# Changing a minibinder against a cyanovirin-N domain protein

The starting design is an 88-residue helical minibinder that rests its second and third helices against the strands and loops of its target, a Cyanovirin-N domain-containing protein from Pseudogymnoascus. None of these binders has been made or tested; all structures and binding effects are computed.

Target sequence: MHLTSLIPLMLLSLVTEVAADSGYGSSCNSISYYNARDGGKVIFANCRMNSGIYRVGTEINPDSCFANDNGILAARLWGRYSGSCSDVYLSGTVLHAKCKNAAGGTVSTSIDTNNYMGNSDGFMTCFGQRGLP

Starting design: MEELKKVVEEMLKKPTKKTVEKKLRKYEEVDELFQNLPAEFGNKILDDLTKSKLALKQFQITGDEKYVEEYRKHLRNVLKVIEEEMKK

Predicted structure:
Amino acid sequence: MHLTSLIPLMLLSLVTEVAADSGYGSSCNSISYYNARDGGKVIFANCRMNSGIYRVGTEINPDSCFANDNGILAARLWGRYSGSCSDVYLSGTVLHAKCKNAAGGTVSTSIDTNNYMGNSDGFMTCFGQRGLP
Amino acid sequence: MEELKKVVEEMLKKPTKKTVEKKLRKYEEVDELFQNLPAEFGNKILDDLTKSKLALKQFQITGDEKYVEEYRKHLRNVLKVIEEEMKK
């Protein structure tokens, strides 16, 4: 395969691998969520800053972190999982949803966000993208 | 401690649709002031601060005044703890 026409896409893939985000669950507490206007859930937590003090109520929209891959939640920058999933809830760090598959059915699926989200100076992160304060 | 009290007193004023984003940004000032406070004191008010911010976000999203009441309730608790600490 000649990859020159795909270099921009491969560079984008390389960018998404630059930040190995994981482990926010060990340095954030009171992890919860609230309903966004677009129907998704926004994750909300107190996350430890580099100083050792917690940043109060930082947030990240997991639509920036996860996609629906044929009924299965998967990590993907700007994946916008909530557009085709329902019954979304967060249990600890585990995101649960019922997601549409290609066959027209609905599949119960989950993903442990702790494997794909990190904490940078009190901001939750995924794929190098920082959430809001 | 006096600086934190002033910020919380300003935050306690009733939020409106027009002012809600400015009030949310006040939590950045609180985060900065926390770095100069004993962790022991910060832990006493963290829960109420978190709940107040969540309520303010819910007000921003829904416009429902019940969240203003929740926000102010939790901030009054924060202010009470600050005032008790200042009496020492």

Helix 3 supplies most of the interface. Binder L46, L49 and T50 cover target F44, N46, Y54 and V56, while binder K53 hydrogen-bonds to the target's backbone. Farther along, binder L54, K57 and I61 gather around target Y34. From helix 2, binder D31 and F34 reach target I53, R55 and V56.

Each step makes a change to the current lead, the best design so far.

## Step 1: Q60L

Q: Does Q60L help or hurt?

A: It hurts predicted binding. Binder Q60, on helix 3, has a backbone hydrogen bond with target R37, whereas leucine only grazes that residue. Losing the bond may outweigh the new contacts binder K57 makes with target Y34 and F44. Q60 stays.

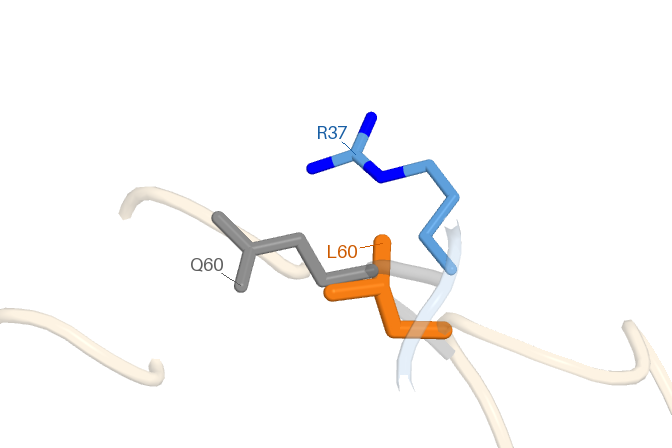
Q60L beside target R37, with the old side chain gray, the new one orange and the target blue. These views use one predicted model apiece and draw its polar contacts as dashes; the text goes by what most predictions agree on, which may be fewer bonds.

## Step 2: V20A

Q: Is V20A worth making?

A: Not for binding; no real difference is expected. Neither valine nor alanine at this helix 2 position keeps a lasting contact with the target, which probably explains why trimming it matters little. V20 stays.

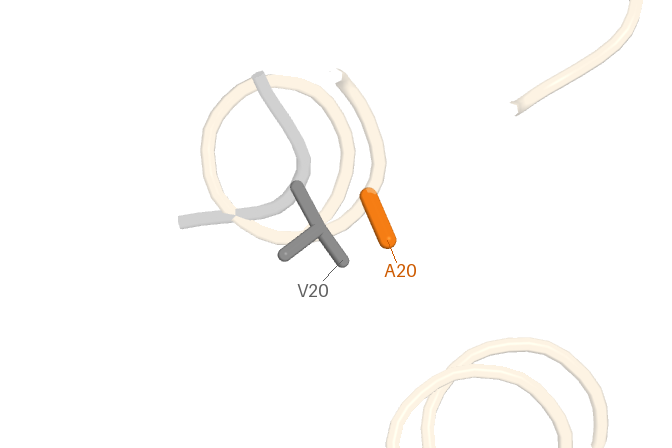
V20A, with no target residue near enough to be drawn.

## Step 3: L54P

Q: If I introduce L54P, does binding go down?

A: Yes, predicted binding drops sharply. Binder L54 lies against the aromatic rings of target Y34 and F44, and the proline variant cannot be placed reliably. Proline lacks a backbone NH, so it likely distorts helix 3 as well as removing hydrophobic contact. L54 stays.

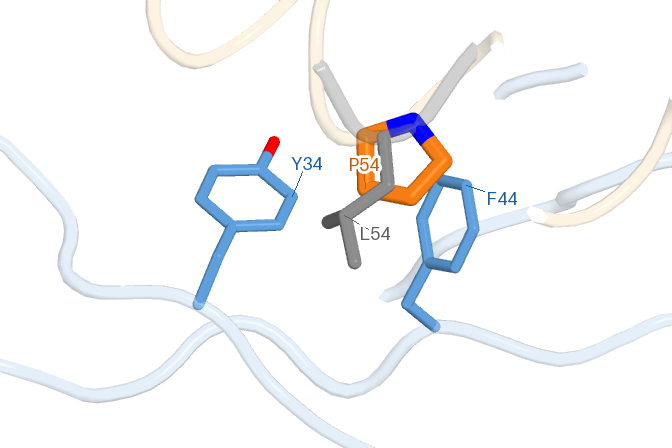
L54P laid onto the earlier design's pose, beside target Y34 and F44.

## Step 4: A39I

Q: Would the A39I variant outcompete the current lead for the target?

A: Yes, it is predicted to. Binder A39, on helix 3, only brushes target I53, while isoleucine settles against both G52 and I53, suggesting that longer reach helps. Elsewhere, binder Q35 gains contact with target M49, and binder F34 loses target V56. A39I is carried forward.

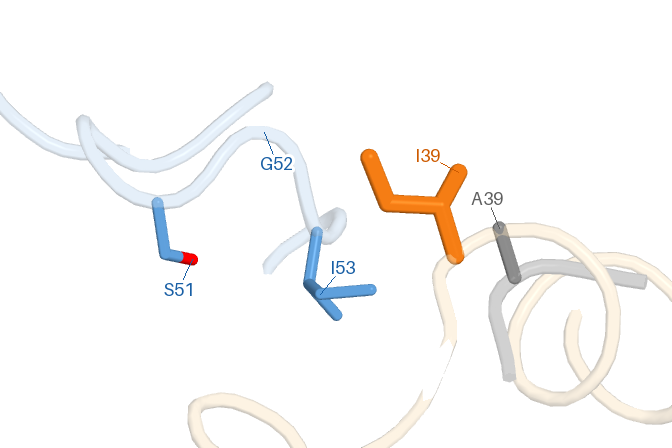
A39I beside target S51, G52 and I53.

## Step 5: I61Y

Q: Is the effect of I61Y on affinity enhancing, neutral or detrimental?

A: Detrimental, as modelled. In the current lead, binder I61 on helix 3 contacts target Y34 and A36. Tyrosine instead lies along target N35, A36 and R37, so the larger ring may cost binding by giving up Y34. I61 stays.

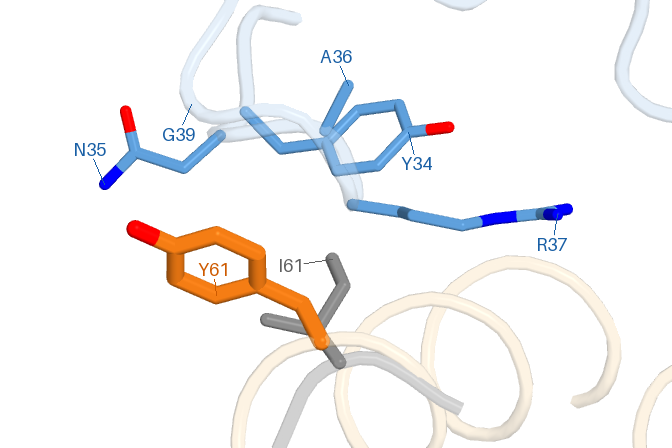
I61Y beside target Y34, N35, A36 and R37.

## Step 6: K57S

Q: Judge the K57S variant: does binding drop?

A: Yes, a steep drop is predicted. Binder K57, on helix 3, leans on target Y34 and forms a salt bridge with target E59. Serine is short and uncharged, so it presumably does neither, and the variant has no dependable modelled fit. K57 stays.

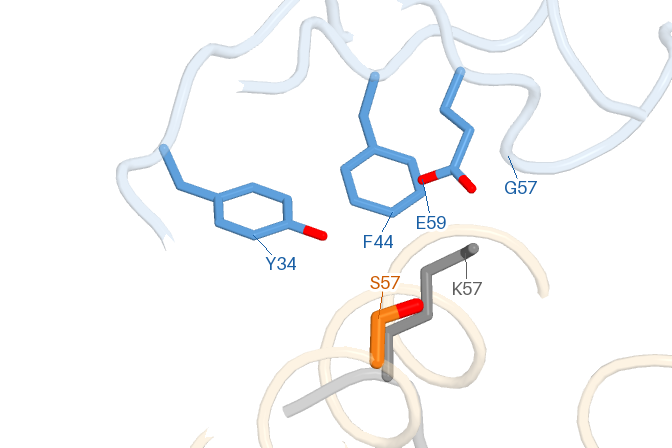
K57S beside target Y34, F44, G57 and E59.

## Step 7: L46T

Q: Does L46T help or hurt?

A: It is predicted to hurt badly. Binder L46, on helix 3, covers target N46 and Y54; with threonine, the binder's placement becomes uncertain. This shorter, more polar residue probably covers the patch poorly, and it also favors helices less. L46 stays.

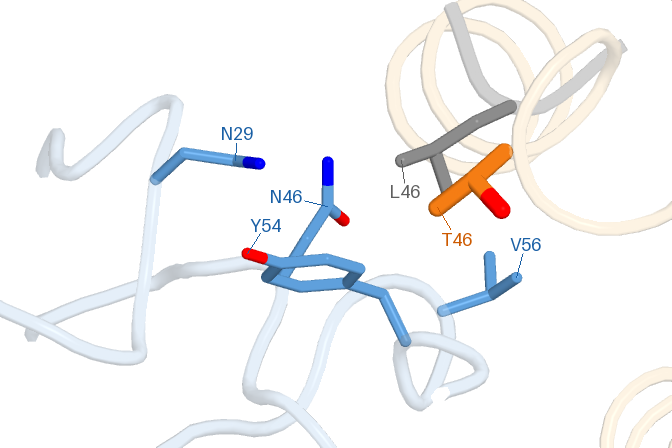
L46T beside target N29, N46, Y54 and V56.

## Step 8: K53W

Q: Consider K53W for the binder. Is it worth it?

A: Probably not; binding is predicted to fall a long way. From helix 3, binder K53 hydrogen-bonds to the backbone of target V56, G57 and P133. A rigid indole is unlikely to reproduce the bonds of lysine's flexible amine tip, and no convincing complex emerges. K53 stays.

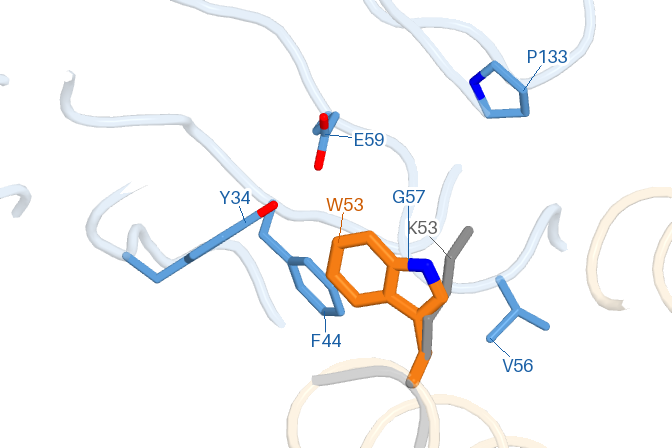
K53W laid onto the earlier design's pose, near target V56, G57 and P133.

## Step 9: L46R

Q: If I introduce L46R, does binding go down?

A: Yes, computed binding plunges. Leucine's contact with target N46 and Y54 gives way to an uncertain binding arrangement. Arginine has ample length, so its charge or bulk is the likelier problem. L46 stays.

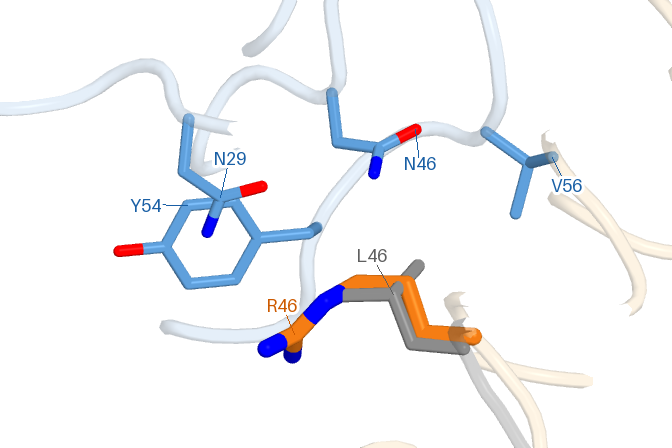
L46R beside target N29, N46, Y54 and V56.

## Step 10: Y27R

Q: Would the Y27R variant outcompete the current lead?

A: No, it is expected to lose by a wide margin. Binder Y27, on helix 2, only skims target V56, yet the arginine variant has no trustworthy placement. So light a contact does not explain the loss, though tyrosine may support the binder's own fold. Y27 stays.

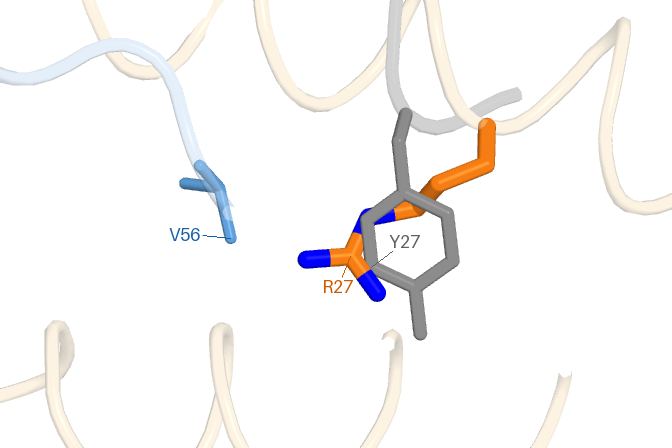
Y27R laid onto the earlier design's pose, beside target V56.

## Step 11: L54E

Q: Classify the effect of L54E on affinity: enhancing, neutral or detrimental?

A: Strongly detrimental, by prediction. Leucine spans target Y34 and F44, whereas glutamate keeps only F44. The lost contact and the cost of holding a negative charge against an aromatic surface may both contribute. L54 stays.

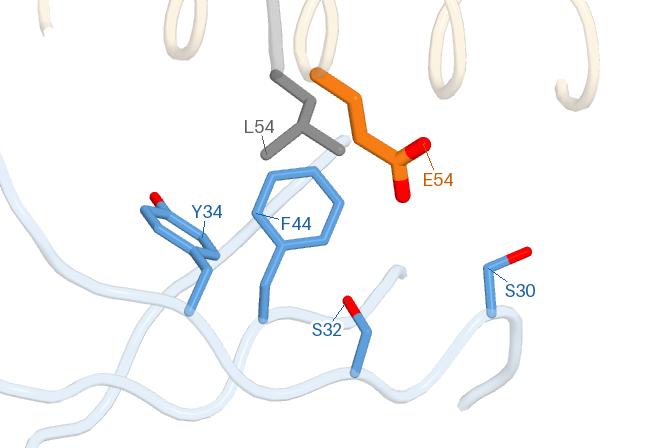
L54E beside target S30, S32, Y34 and F44.

## Step 12: T50S

Q: Judge the T50S variant: does binding drop?

A: No, predicted binding climbs. Binder T50, on helix 3, rests against target F44 and N46 and hydrogen-bonds to N46. Serine keeps just the bond, so the contacts alone do not explain the gain; perhaps an unbranched residue sits more easily in the helix. T50S joins A39I in the current lead.

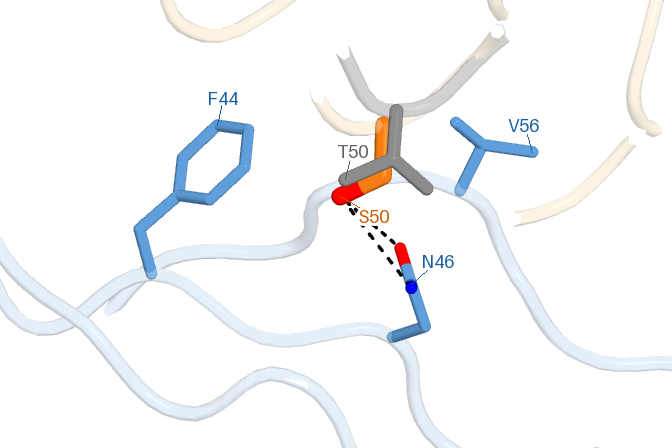
T50S beside target F44, N46 and V56.

## Step 13: K57F

Q: Does K57F help or hurt?

A: It hurts modelled binding severely. Phenylalanine trades the salt bridge to target E59 and the contact with target Y34 for contact with target V42. Binder Q60 also loses its backbone bond with target R37, and binder I61 leaves Y34. Lysine may therefore anchor this whole end of the helix, and K57 stays.

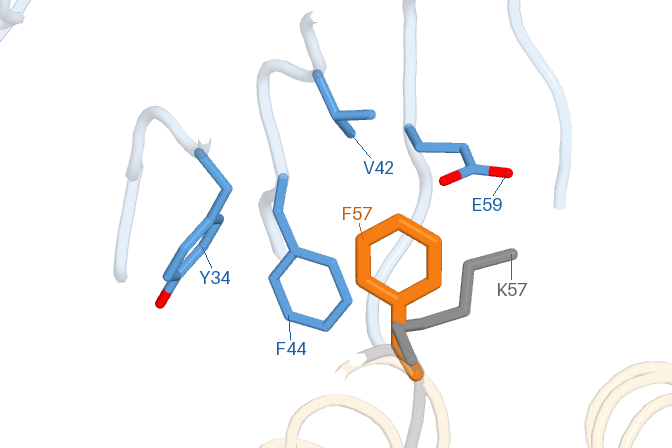
K57F beside target Y34, V42, F44 and E59.

## Step 14: S50K

Q: Is S50K worth making?

A: Probably not; binding is predicted to fall. Lysine touches target S30, F44 and N46 and hydrogen-bonds to S32 and the S30 backbone, while binder K57 gains contact with F44. However, serine's hydrogen bond to target N46 disappears, and that bond or a compact side chain may matter more. S50 stays.

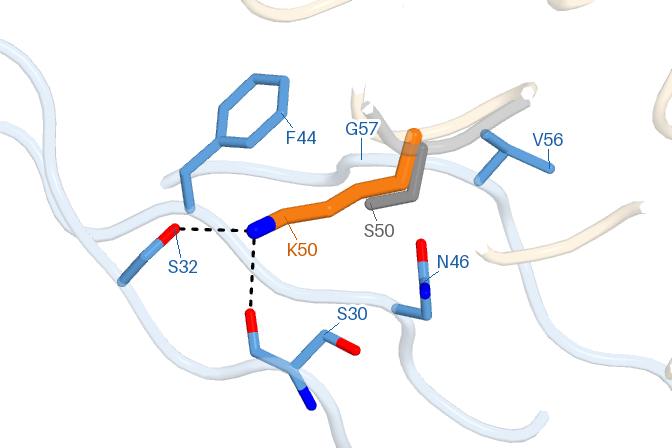
S50K beside target S30, S32, F44 and N46.

## Step 15: I39E

Q: If I introduce I39E, does binding go down?

A: No, it is expected to hold about steady. Glutamate gives up isoleucine's contact with target G52 but still lies against target I53. Reaching I53 seems to matter more here than being hydrophobic. With no clear gain, I39 stays.

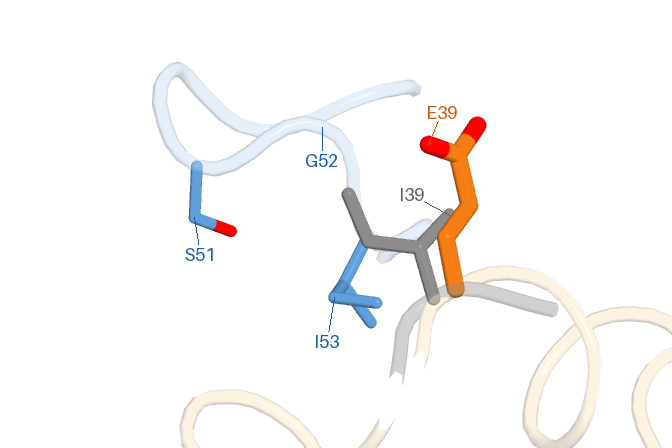
I39E beside target S51, G52 and I53.

## Step 16: G42S

Q: Would the G42S variant outcompete the current lead?

A: Yes, the prediction suggests it would. Binder G42 has no persistent target contact, and serine merely brushes target I53. That explains little, but replacing a flexible glycine may steady helix 3. G42S is carried forward with A39I and T50S.

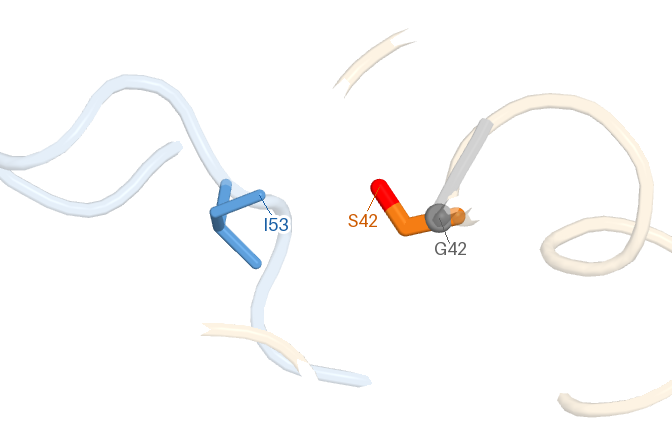
G42S beside target I53.

## Step 17: D31I

Q: Is the effect of D31I on affinity enhancing, neutral or detrimental?

A: Roughly neutral, as computed. Binder D31, on helix 2, contacts target R55 and hydrogen-bonds to the backbone of target V56. Isoleucine loses the bond but rests against target M49, R55 and V56. Meanwhile, binder Q35 loses a hydrogen bond to target S51, and binder I39 leaves target I53. Gains and losses appear to cancel, and D31 stays.

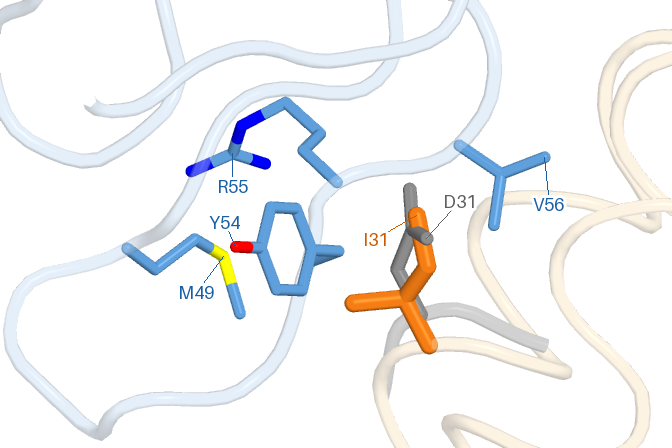
D31I beside target M49, Y54, R55 and V56.

## Step 18: L46V

Q: Judge the L46V variant: does binding drop?

A: Yes, it is predicted to drop. Binder L46 now covers target N46, Y54 and V56, but valine reaches only N46. Elsewhere, binder D47 gains a hydrogen bond to target S30, and binder E28 loses target P133. Hydrophobicity without leucine's reach seems insufficient, and L46 stays.

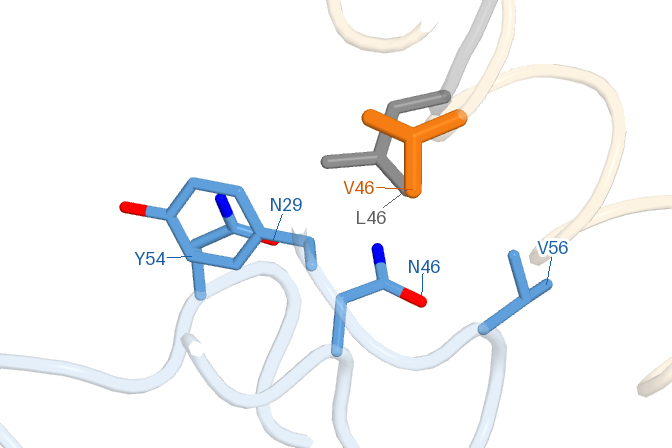
L46V beside target N29, N46, Y54 and V56.

## Step 19: L54I

Q: Does L54I help or hurt?

A: It hurts predicted binding. Isoleucine retains leucine's contact with target F44 but loses target Y34. The two side chains are the same size, so the branch position probably decides whether both rings are reached. L54 stays.

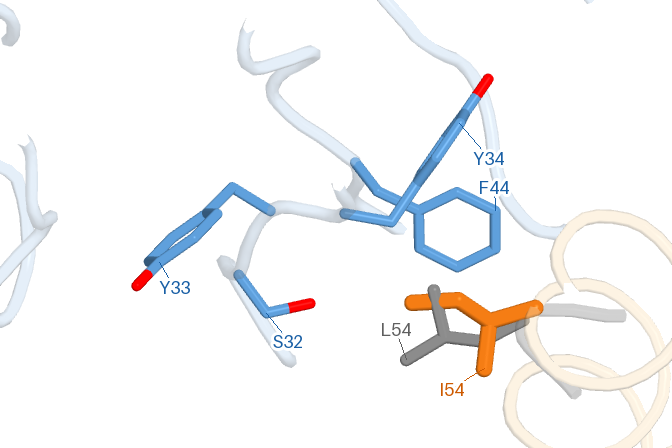
L54I beside target S32, Y33, Y34 and F44.

## What this target wants from a binder

The best design combines A39I, G42S and T50S. It is predicted to bind far better than the starting design, and its interface is modelled with confidence.

Final design: MEELKKVVEEMLKKPTKKTVEKKLRKYEEVDELFQNLPIEFSNKILDDLSKSKLALKQFQITGDEKYVEEYRKHLRNVLKVIEEEMKK

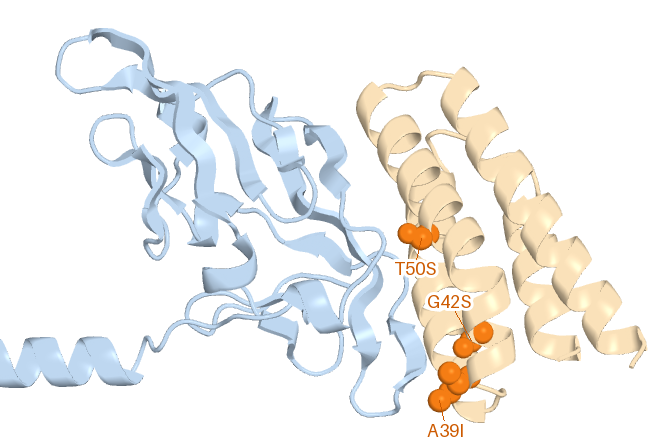
The final complex, with the target pale blue, the binder pale orange and the side chains from A39I, G42S and T50S as orange spheres.

The predictions favor an interface carried by helix 3. Its hydrophobic contacts call for leucine at binder position 46, over target N46, Y54 and V56; leucine at 54, across target Y34 and F44; and isoleucine at 61, beside Y34. Its polar contacts call for lysine at binder position 53, bonding to the backbone of target V56 and G57; lysine at 57, paired with target E59; and glutamine at 60, near target R37.

The predictions also favor a small hydrogen-bonding serine at binder position 50, serine over glycine at 42, and a side chain longer than alanine at 39. Binder positions 20 and 31 tolerate the replacements tried. The modelled losses argue against proline within helix 3, charged or beta-branched residues at 46 and 54, lysine at 50 and tyrosine at 61. They also warn against replacing binder K53, K57 or Y27, even though Y27 makes little contact with the target.